# Lecture Notes: Designing a Minibinder Against Translation Initiation Factor IF-3

The target is translation initiation factor IF-3 from Chitinophagaceae.

Target sequence: MTAPQNPGGGFSRPPGNNPRPPFSGPRRDGFRGKLPPRKEPEHRINNLIRSPQVRLVGDNVEVGIYSIQEAIRLSQEQGLDLVEISPNVDPPVCKIIDYNKFLYDKKKKEKEKKRKNF

Starting binder sequence: GSERARRRRKERIIRRLERLKEKLKDYIDFVDIIEELISMLRRRDYSENRLNRFEEFANSFERLLRKIERKRQ

Folding the sequences together gives this model.
């Protein structure tokens, strides 16, 4: 072999040397249905966001419209989540923030409003 | 100078956002986003190109408000 091919170890998909994948069965059941369901998230995050474009807001981004691929890339660069905070704006509004911190801040803000209402 | 003009434009955007916040006050997620935009504008000076992005965001909330108002009829 004089030309470099990119045959990987067992996971790689080198061109020309890999036969068809042996199984594209009707289901690829890793853990679907086997794990206990977590409480459903209140907001869509990361790959669950369905819009092809999103609007970003926050101190760690430039405000503007981004493709979903670019927005996910930016979140991964920062080691954070892409969180859809308002699906009803066009395009949907997202923040790049740790999702658990976002939920904590949201709950804290809701408690403050409940106290002020009384 | 152009700095004074940018400052006046920034203040117009803030007033526009404050009016939108009042009209959308029943929608806490929109209020929170608008408040963040206002806070960002008050904390920094932005170039004209960046101010365009804040105005476009305000435009999106105005379109949303018109949609909400049509559904209430």
């Amino acid at each position: 072999m004089t030309a470099p091919q990119n045959p990987g170890g067992g996971f790689s998909r080198p061109p020309g040397n890999n036969p068809r994948p042996p199984f594209s069965g009707p289901r690829r059941d890793g853990f679907r249905g086997k794990l206990p369901p977590r409480k459903e998230p209140e907001h869509r995050i990361n790959n669950l966001i369905r819009s092809p474009q999103v609007r970003l807001v926050g101190d760690n981004v430039e405000v503007g419209i981004y493709s979903i691929q670019e927005a996910i890339r930016l979140s991964q660069e920062q080691g954070l989540d892409l969180v859809e905070i308002s699906p009803n704006v066009d395009p949907p509004v997202c923040k790049i923030i740790d999702y658990n911190k976002f939920l904590y801040d949201k709950k804290k803000k809701e408690k403050e409003k409940k106290r002020k209402n009384f | 100078g152009s700095e004074r003009a940018r400052r006046r434009r920034k203040e117009r955007i803030i007033r526009r956002l404050e009016r939108l916040k009042e009209k959308l006050k029943d929608y806490i997620d929109f209020v929170d986003i608008i408040e963040e935009l206002i806070s960002m504008l008050r904390r920094r000076d932005y170039s004209e190109n960046r101010l365009n992005r804040f105005e476009e965001f305000a435009n999106s909330f105005e379109r949303l408000l018109r949609k909400i108002e049509r559904k209430r009829q």

Every structure and every effect described below is computed, not measured: each judgment of better or worse rests on how a structure prediction model scored the interface.

## Round 1: F57M

The first substitution replaced an aromatic residue on the binder's third helix. In the parent, the binder's Phe57 lay against the target's Arg55, Val57, Val63 and Val93, a mostly hydrophobic patch. Methionine is also hydrophobic, but it is flexible and has no ring.

With F57M applied to the binder, binding was predicted to go down, by a wide margin. The parent stayed as it was. The model did not settle on a reliable placement for the altered binder, so there are no trustworthy new contacts to read, and the contacts alone do not explain so large a drop.

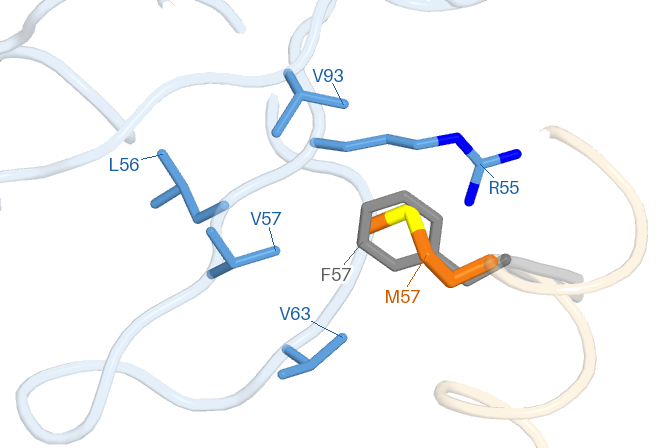
Close-up of F57M, with the old side chain in gray, the new one in orange, and the target's Arg55, Leu56, Val57, Val63 and Val93 in blue. Only one of the repeated predictions is pictured each time, with dashes for its possible hydrogen bonds; the text follows the consensus of the predictions, so the two can differ.

## Round 2: E36D/M40L

This round changed two residues on the binder's second helix. Glu36 packed on the target's Val57 and formed a salt bridge with its Lys95. Met40, one turn further along, packed on the target's Gly58 and Val63.

After E36D/M40L, the binder was predicted to bind more tightly, a plain gain, and both substitutions were carried into the new parent. Asp36 kept the salt bridge with Lys95 but gave up the packing on Val57. Leu40 packed on Gly58 and Asp59, while the binder's unchanged Leu37 picked up a contact with Val63. Each substitution preserved the character of its side chain, acidic in one case and hydrophobic in the other, which may be why the site accepted them. The pair was tested together, so neither can claim the gain.

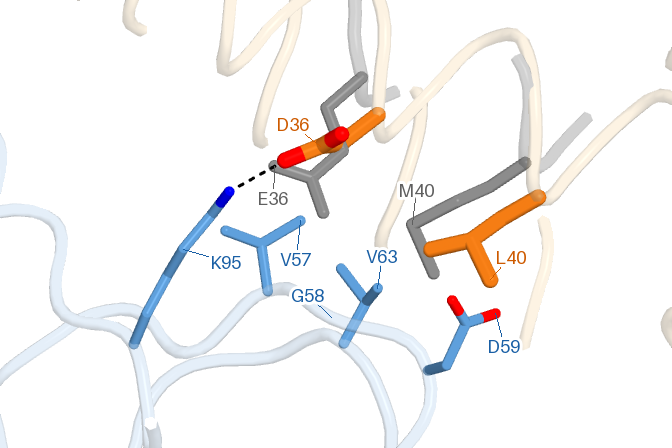
Close-up of E36D/M40L, showing the target's Val57, Gly58, Asp59, Val63 and Lys95.

## Round 3: F61W

Phe61 sits one helical turn beyond Phe57 on the third helix, where it packed on the target's Val89. The substitution kept an aromatic side chain but made it larger.

Per the model, F61W probably lowered affinity for the target, and the predicted loss was large. The parent was kept. Once again the model gave no dependable placement, so the new contacts of Trp61 are unknown. Tryptophan's extra bulk may have been hard to accommodate here, but that is an inference from size alone.

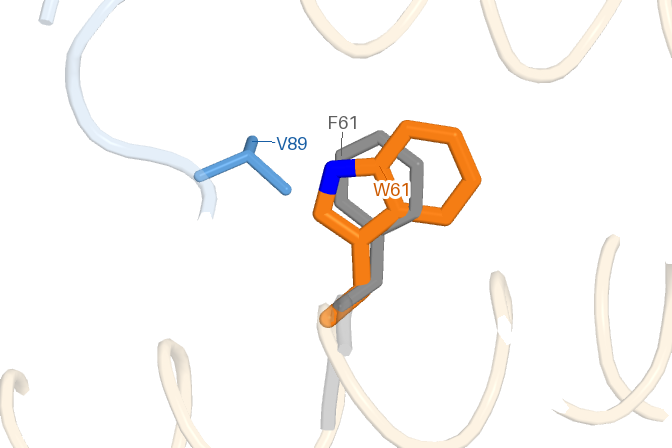
Close-up of F61W, the variant laid onto the earlier design's pose, with the target's Val89 drawn.

## Round 4: F30E

Phe30, on the second helix, packed on the target's Ser86, Val89 and Phe118. The substitution exchanged a hydrophobic ring for a negatively charged, flexible side chain.

F30E was likely an improvement, and a plain one by the model's estimate, so it joined E36D and M40L in the parent. Glu30 made a hydrogen bond to Ser86 and also packed against it, giving up the contacts with Val89 and Phe118. Next door, the binder's Asp29 gained packing on the target's Ile85. A likely reason is that a polar side chain can hydrogen-bond with the polar Ser86, which phenylalanine's side chain cannot.

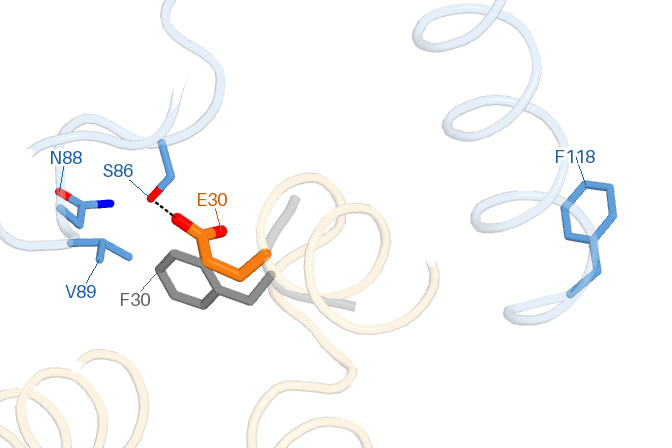
Close-up of F30E, showing the target's Ser86, Asn88, Val89 and Phe118.

## Round 5: D29Y/R43K

In the parent, Asp29 packed on the target's Ile85 and formed a salt bridge with its Lys106. Further down the same helix, Arg43 formed a salt bridge with the target's Asp59.

D29Y/R43K likely left complex formation unaffected, and the parent did not change. Tyr29 lost the salt bridge but packed on His43, Ile85 and Lys106. Lys43 held on to the salt bridge with Asp59, and the binder's Ile28 gained packing on the target's Lys113. Lysine carries the same positive charge as arginine, which probably helped position 43 tolerate the exchange.

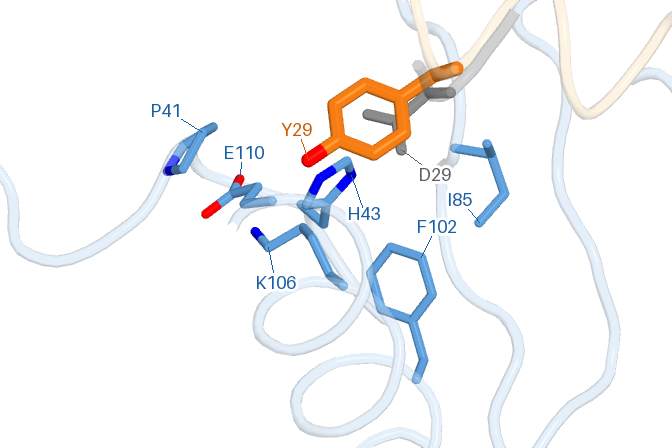
Close-up of D29Y, showing the target's Pro41, His43, Ile85, Phe102, Lys106 and Glu110.

## Round 6: F57N

This round returned to position 57, where the parent's Phe57 still covered the target's Arg55, Val57, Val63 and Val93. Asparagine is smaller and polar.

With F57N in the binder, binding was predicted to stay flat, so the parent was retained. Asn57 kept only the contact with Arg55. Leu37 also lost its contact with Val63, but the binder's Ile33 now packed on Val57 and its Arg53 on Val63. These neighbors may have compensated for the missing ring. The result also complicates Round 1: losing the aromatic ring cannot by itself account for the predicted failure of methionine.

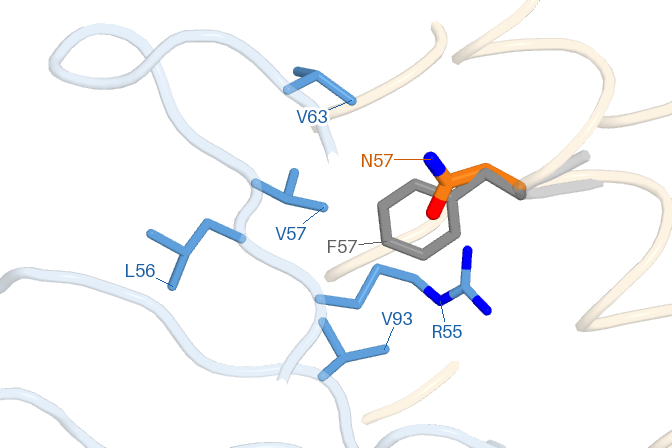
Close-up of F57N, showing the target's Arg55, Leu56, Val57, Val63 and Val93.

## Round 7: L37Y/L64V

Leu37, on the second helix, packed on the target's Val57 and Val63. Leu64, near the end of the third helix, packed on Asn88.

After L37Y/L64V, the binder was predicted to bind more loosely, a plain loss, and the parent stood. Tyr37 touched Val57 but no longer Val63. Val64 packed on both Asn88 and Val89. Elsewhere, Lys25 gained a hydrogen bond from its own backbone to Lys113, Ile28 gained packing on Glu110, and Ile33 on Ser86. Phe57, however, lost its packing on Arg55, Val57 and Val63. Tyrosine's larger, more polar side chain may have suited this hydrophobic spot poorly, though the pairing with L64V leaves that unproven.

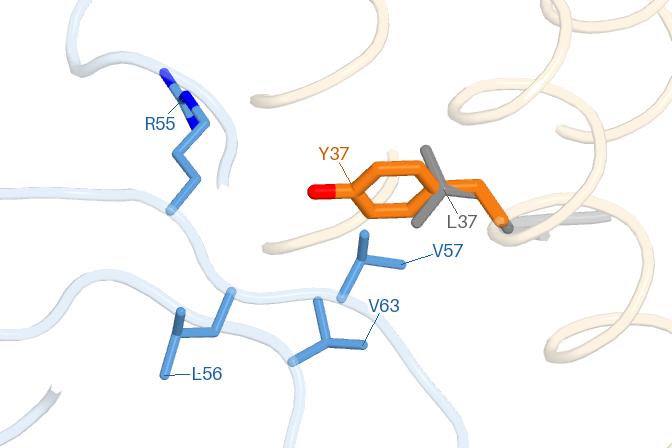
Close-up of L37Y, showing the target's Arg55, Leu56, Val57 and Val63.

## Round 8: L40F/E56R

Leu40 packed on the target's Gly58 and Asp59. On the third helix, Glu56 formed a salt bridge with the target's Arg55, and the substitution there reversed its charge.

Per the model, L40F/E56R probably lowered affinity for the target, again plainly, and the parent was unchanged. Phe40 reached Val57 as well as Gly58 and Asp59, but Leu37 lost its packing on Val57 and Val63, and Arg44 lost a hydrogen bond to the backbone of Asp59. Arg56 was left with only a marginal contact with Arg55. Placing positive charge beside positive charge is a plausible cause, although the round does not separate it from the effect of Phe40.

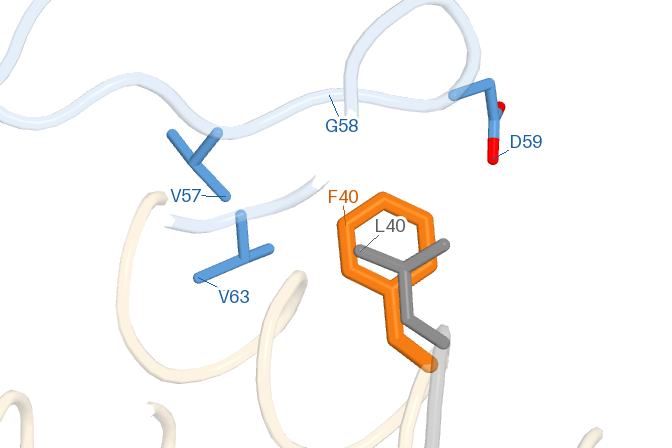
Close-up of L40F, showing the target's Val57, Gly58, Asp59 and Val63.

## Round 9: F61L

Phe61 packed on the target's Val89, as before. Leucine is smaller than phenylalanine and keeps the hydrophobic character without the ring.

F61L was likely a wash, and the parent remained in place. Leu61 made only slight contact with Val89, and Leu37 lost its packing on Val63. The modelled interface seemed able to spare the ring at position 61, perhaps because a smaller hydrophobic side chain still fits there.

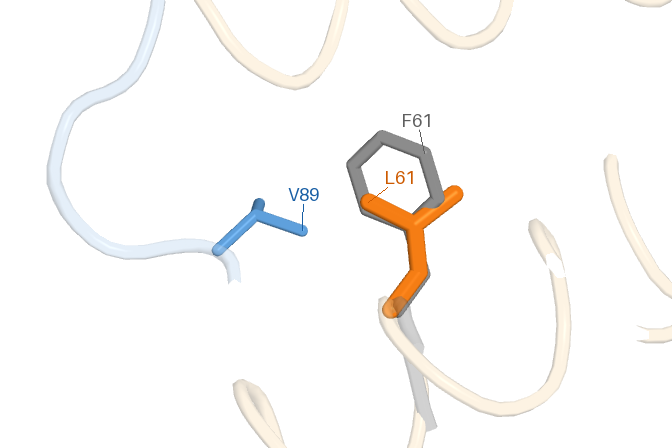
Close-up of F61L, with the target's Val89 drawn.

## Round 10: S60A

Ser60, beside Phe61 on the third helix, sat at the margin of the interface, with faint contacts to the target's Arg55, Val89 and Asp90. The substitution removed its hydroxyl group.

S60A likely left complex formation unaffected, so the parent was kept. Ala60 showed the same faint contacts. Serine and alanine are both small, and the hydroxyl had no recorded hydrogen bond to lose, which fits the lack of any predicted change.

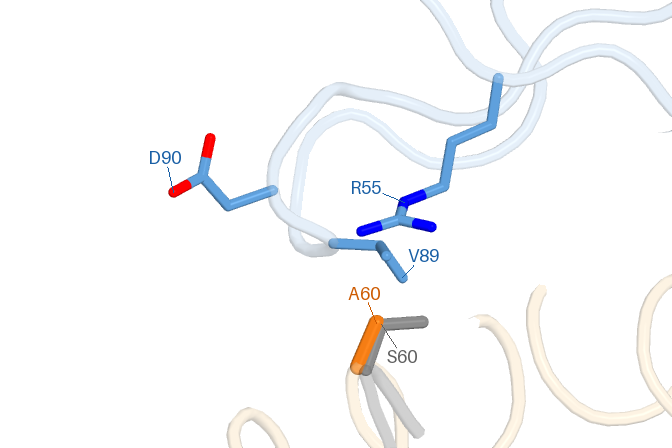
Close-up of S60A, showing the target's Arg55, Val89 and Asp90.

## Round 11: L37P

Leu37 packed on the target's Val57 and Val63. Proline is a drastic choice within a helix, because it lacks the backbone hydrogen that helices normally use for hydrogen bonding.

With L37P applied, binding was nonetheless predicted to stay flat, and the parent did not move. Pro37 packed on Val57 only. Glu30 gained packing on Ile85, and Ile33 on Val57 and Lys95. Against that, Asp29 lost both its packing on Ile85 and its salt bridge with Lys106, and Glu56 lost its salt bridge with Arg55. The contacts gained by Ile33 and Glu30 may have offset these losses, but the flat result is no general license to put proline in a helix.

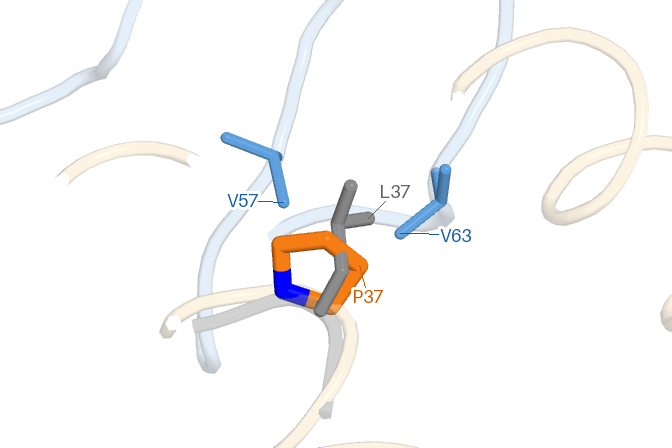
Close-up of L37P, showing the target's Val57 and Val63.

## Round 12: D29P/R42E

Asp29 packed on the target's Ile85 and formed a salt bridge with Lys106. Arg42 had no steady contact with the target.

After D29P/R42E, the binder was predicted to bind as before, and the parent carried on. Pro29 made only slight contact with Ile85 and lost the salt bridge, while Glu42 was as detached from the target as Arg42 had been. The salt bridge with Lys106 may therefore contribute little in the model, though an offsetting effect from the second substitution cannot be excluded.

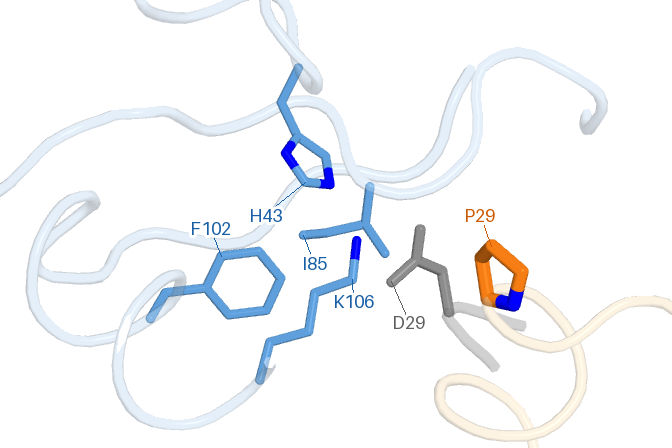
Close-up of D29P, showing the target's His43, Ile85, Phe102 and Lys106.

## Round 13: E30I/F61H

Glu30 hydrogen-bonded to the target's Ser86 and packed on it, while Phe61 packed on Val89. One substitution removed a charge, and the other put a polar ring in place of a hydrophobic one.

Per the model, E30I/F61H probably lowered affinity for the target, a plain loss, and neither substitution was adopted. Ile30 hardly met Ser86. His61 formed a hydrogen bond to Ser86 and kept the packing on Val89. Ser60 gained packing on Val89, and Arg53 on Val63 and Gly64, but Arg53 lost its salt bridge with Glu62 and its hydrogen bond to the backbone of Val63. Arg44 also lost its hydrogen bond to the backbone of Asp59. Isoleucine's side chain cannot hydrogen-bond to Ser86, which may have contributed, but the two changes were not separated.

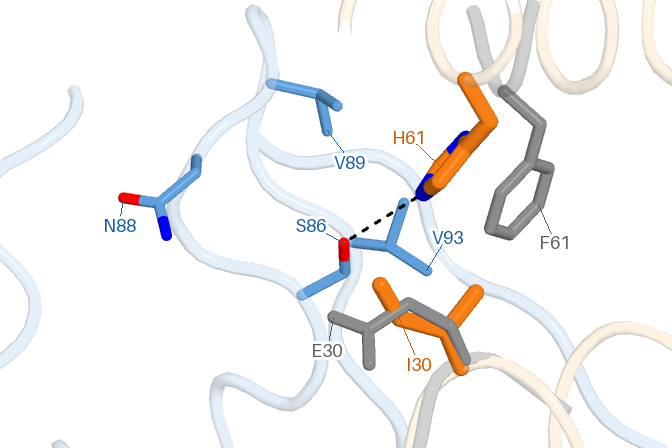
Close-up of E30I/F61H, showing the target's Ser86, Asn88, Val89 and Val93.

## Round 14: E30D/R53Y

Glu30 again began with its hydrogen bond to Ser86. Arg53, on the third helix, formed a salt bridge with the target's Glu62 and a hydrogen bond to the backbone of Val63.

E30D/R53Y was likely a setback, and a large one by prediction, so the parent was retained. Asp30 lost Ser86 and had only a slight contact with Ile85. Tyr53 packed on Gly64 without the former polar contacts. Arg50 gained a hydrogen bond to the backbone of Val63, while Asp29 lost its packing on Ile85 and Leu37 its packing on Val63. Aspartate is shorter than glutamate and may have fallen short of Ser86. How much of the drop belongs to either substitution remains open.

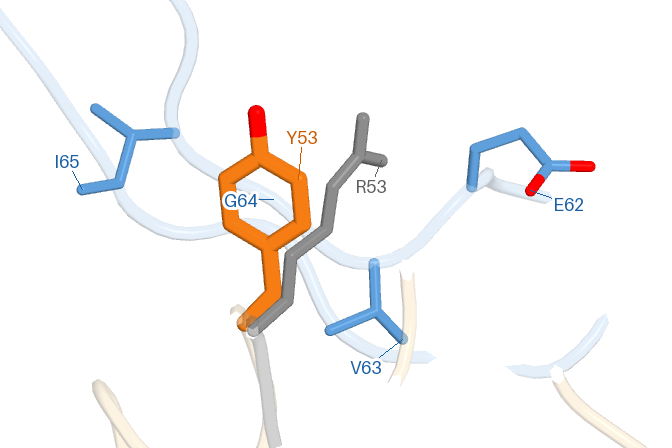
Close-up of R53Y, showing the target's Glu62, Val63, Gly64 and Ile65.

## Round 15: L40M

Leu40 packed on the target's Gly58 and Asp59. This substitution restored the starting design's methionine at that position, now alongside Asp36 and Glu30.

L40M likely left complex formation unaffected, and the parent kept its leucine. Met40 packed on Gly58 and Val63 instead, and Arg53 gained packing on Val63. Both side chains are hydrophobic and similar in size, which may be why they were interchangeable here. The result hints that leucine was not the main source of the gain in Round 2, though the parent had changed since then.

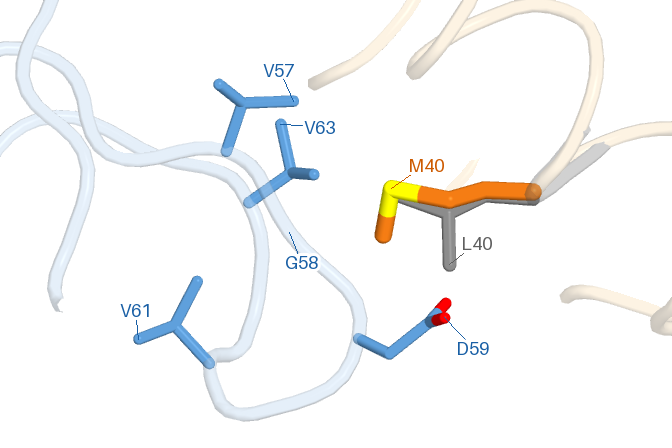
Close-up of L40M, showing the target's Val57, Gly58, Asp59, Val61 and Val63.

## Round 16: R53N

Arg53 held its salt bridge with Glu62 and its hydrogen bond to the backbone of Val63. Asparagine is shorter and uncharged, but still polar.

With R53N in the binder, binding was predicted to stay flat, and the parent was left unchanged. Asn53 lost the salt bridge, kept the hydrogen bond to the backbone of Val63, and packed on Val63 and Gly64. Its remaining polar contact may have been enough to preserve the predicted binding.

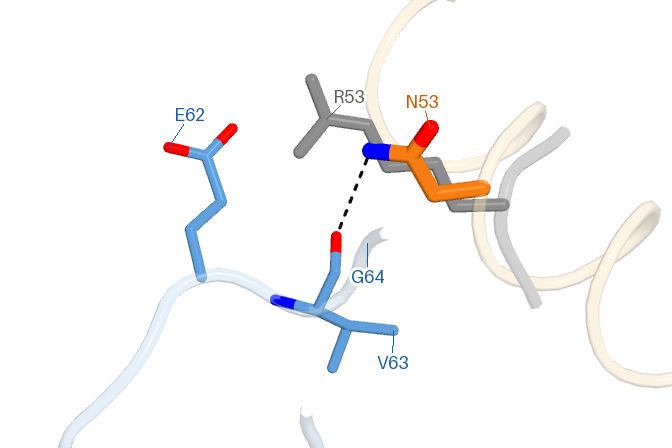
Close-up of R53N, showing the target's Glu62, Val63 and Gly64.

## The Overall Best

The best design was the parent formed in Round 4, carrying E36D, M40L and F30E. It was predicted to bind far better than the starting design, with a confidently modelled interface.

Final binder sequence: GSERARRRRKERIIRRLERLKEKLKDYIDEVDIIEDLISLLRRRDYSENRLNRFEEFANSFERLLRKIERKRQ

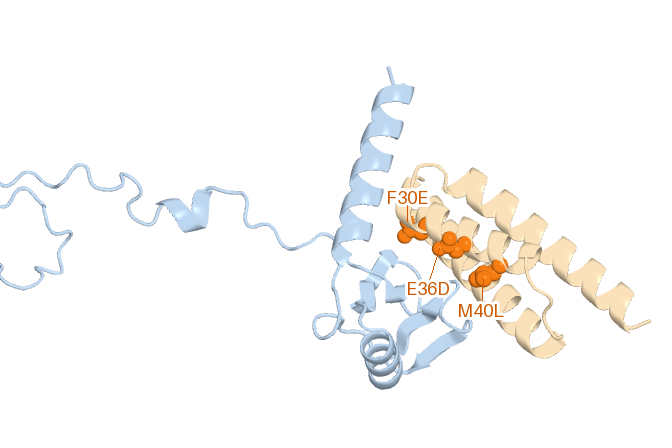
The whole final complex, with the target in pale blue, the binder in pale orange, and the side chains that differ from the start as orange spheres.

## What This Target Wants From a Binder

The predictions favor a hydrophobic center flanked by matched charges. On the binder, Ile33, Leu37, Phe54 and Phe57 cover the target's Val57, Val63, Ile85 and Val93. Leucine or methionine serves at position 40. Position 37 is better kept a modest hydrophobic residue: the tyrosine variant scored worse, though it came with another change, and the flat result for proline deserves caution.

Around that center, acidic side chains suit the target's lysines: Asp32 pairs with Lys109 and Asp36 with Lys95. Asp29 pairs with Lys106 but looks more replaceable. Basic residues at positions 43, 44 and 50 match the target's Asp59 and Glu62. Position 53 tolerated asparagine, so its positive charge seems dispensable, while tyrosine there belonged to a pair that fared much worse. Glutamate is the favored choice at position 30, beside Ser86; isoleucine and aspartate both appeared in losing pairs.

The clearest things to avoid are tryptophan at position 61, where leucine was tolerated, and methionine at position 57, where asparagine surprisingly was not penalized. An arginine at position 56, facing the target's Arg55, is also best avoided, though that evidence comes from a paired change. Several central residues, including Ile33, Asp32, Arg50 and Phe54, were never varied, so their importance is inferred from modelled contacts alone.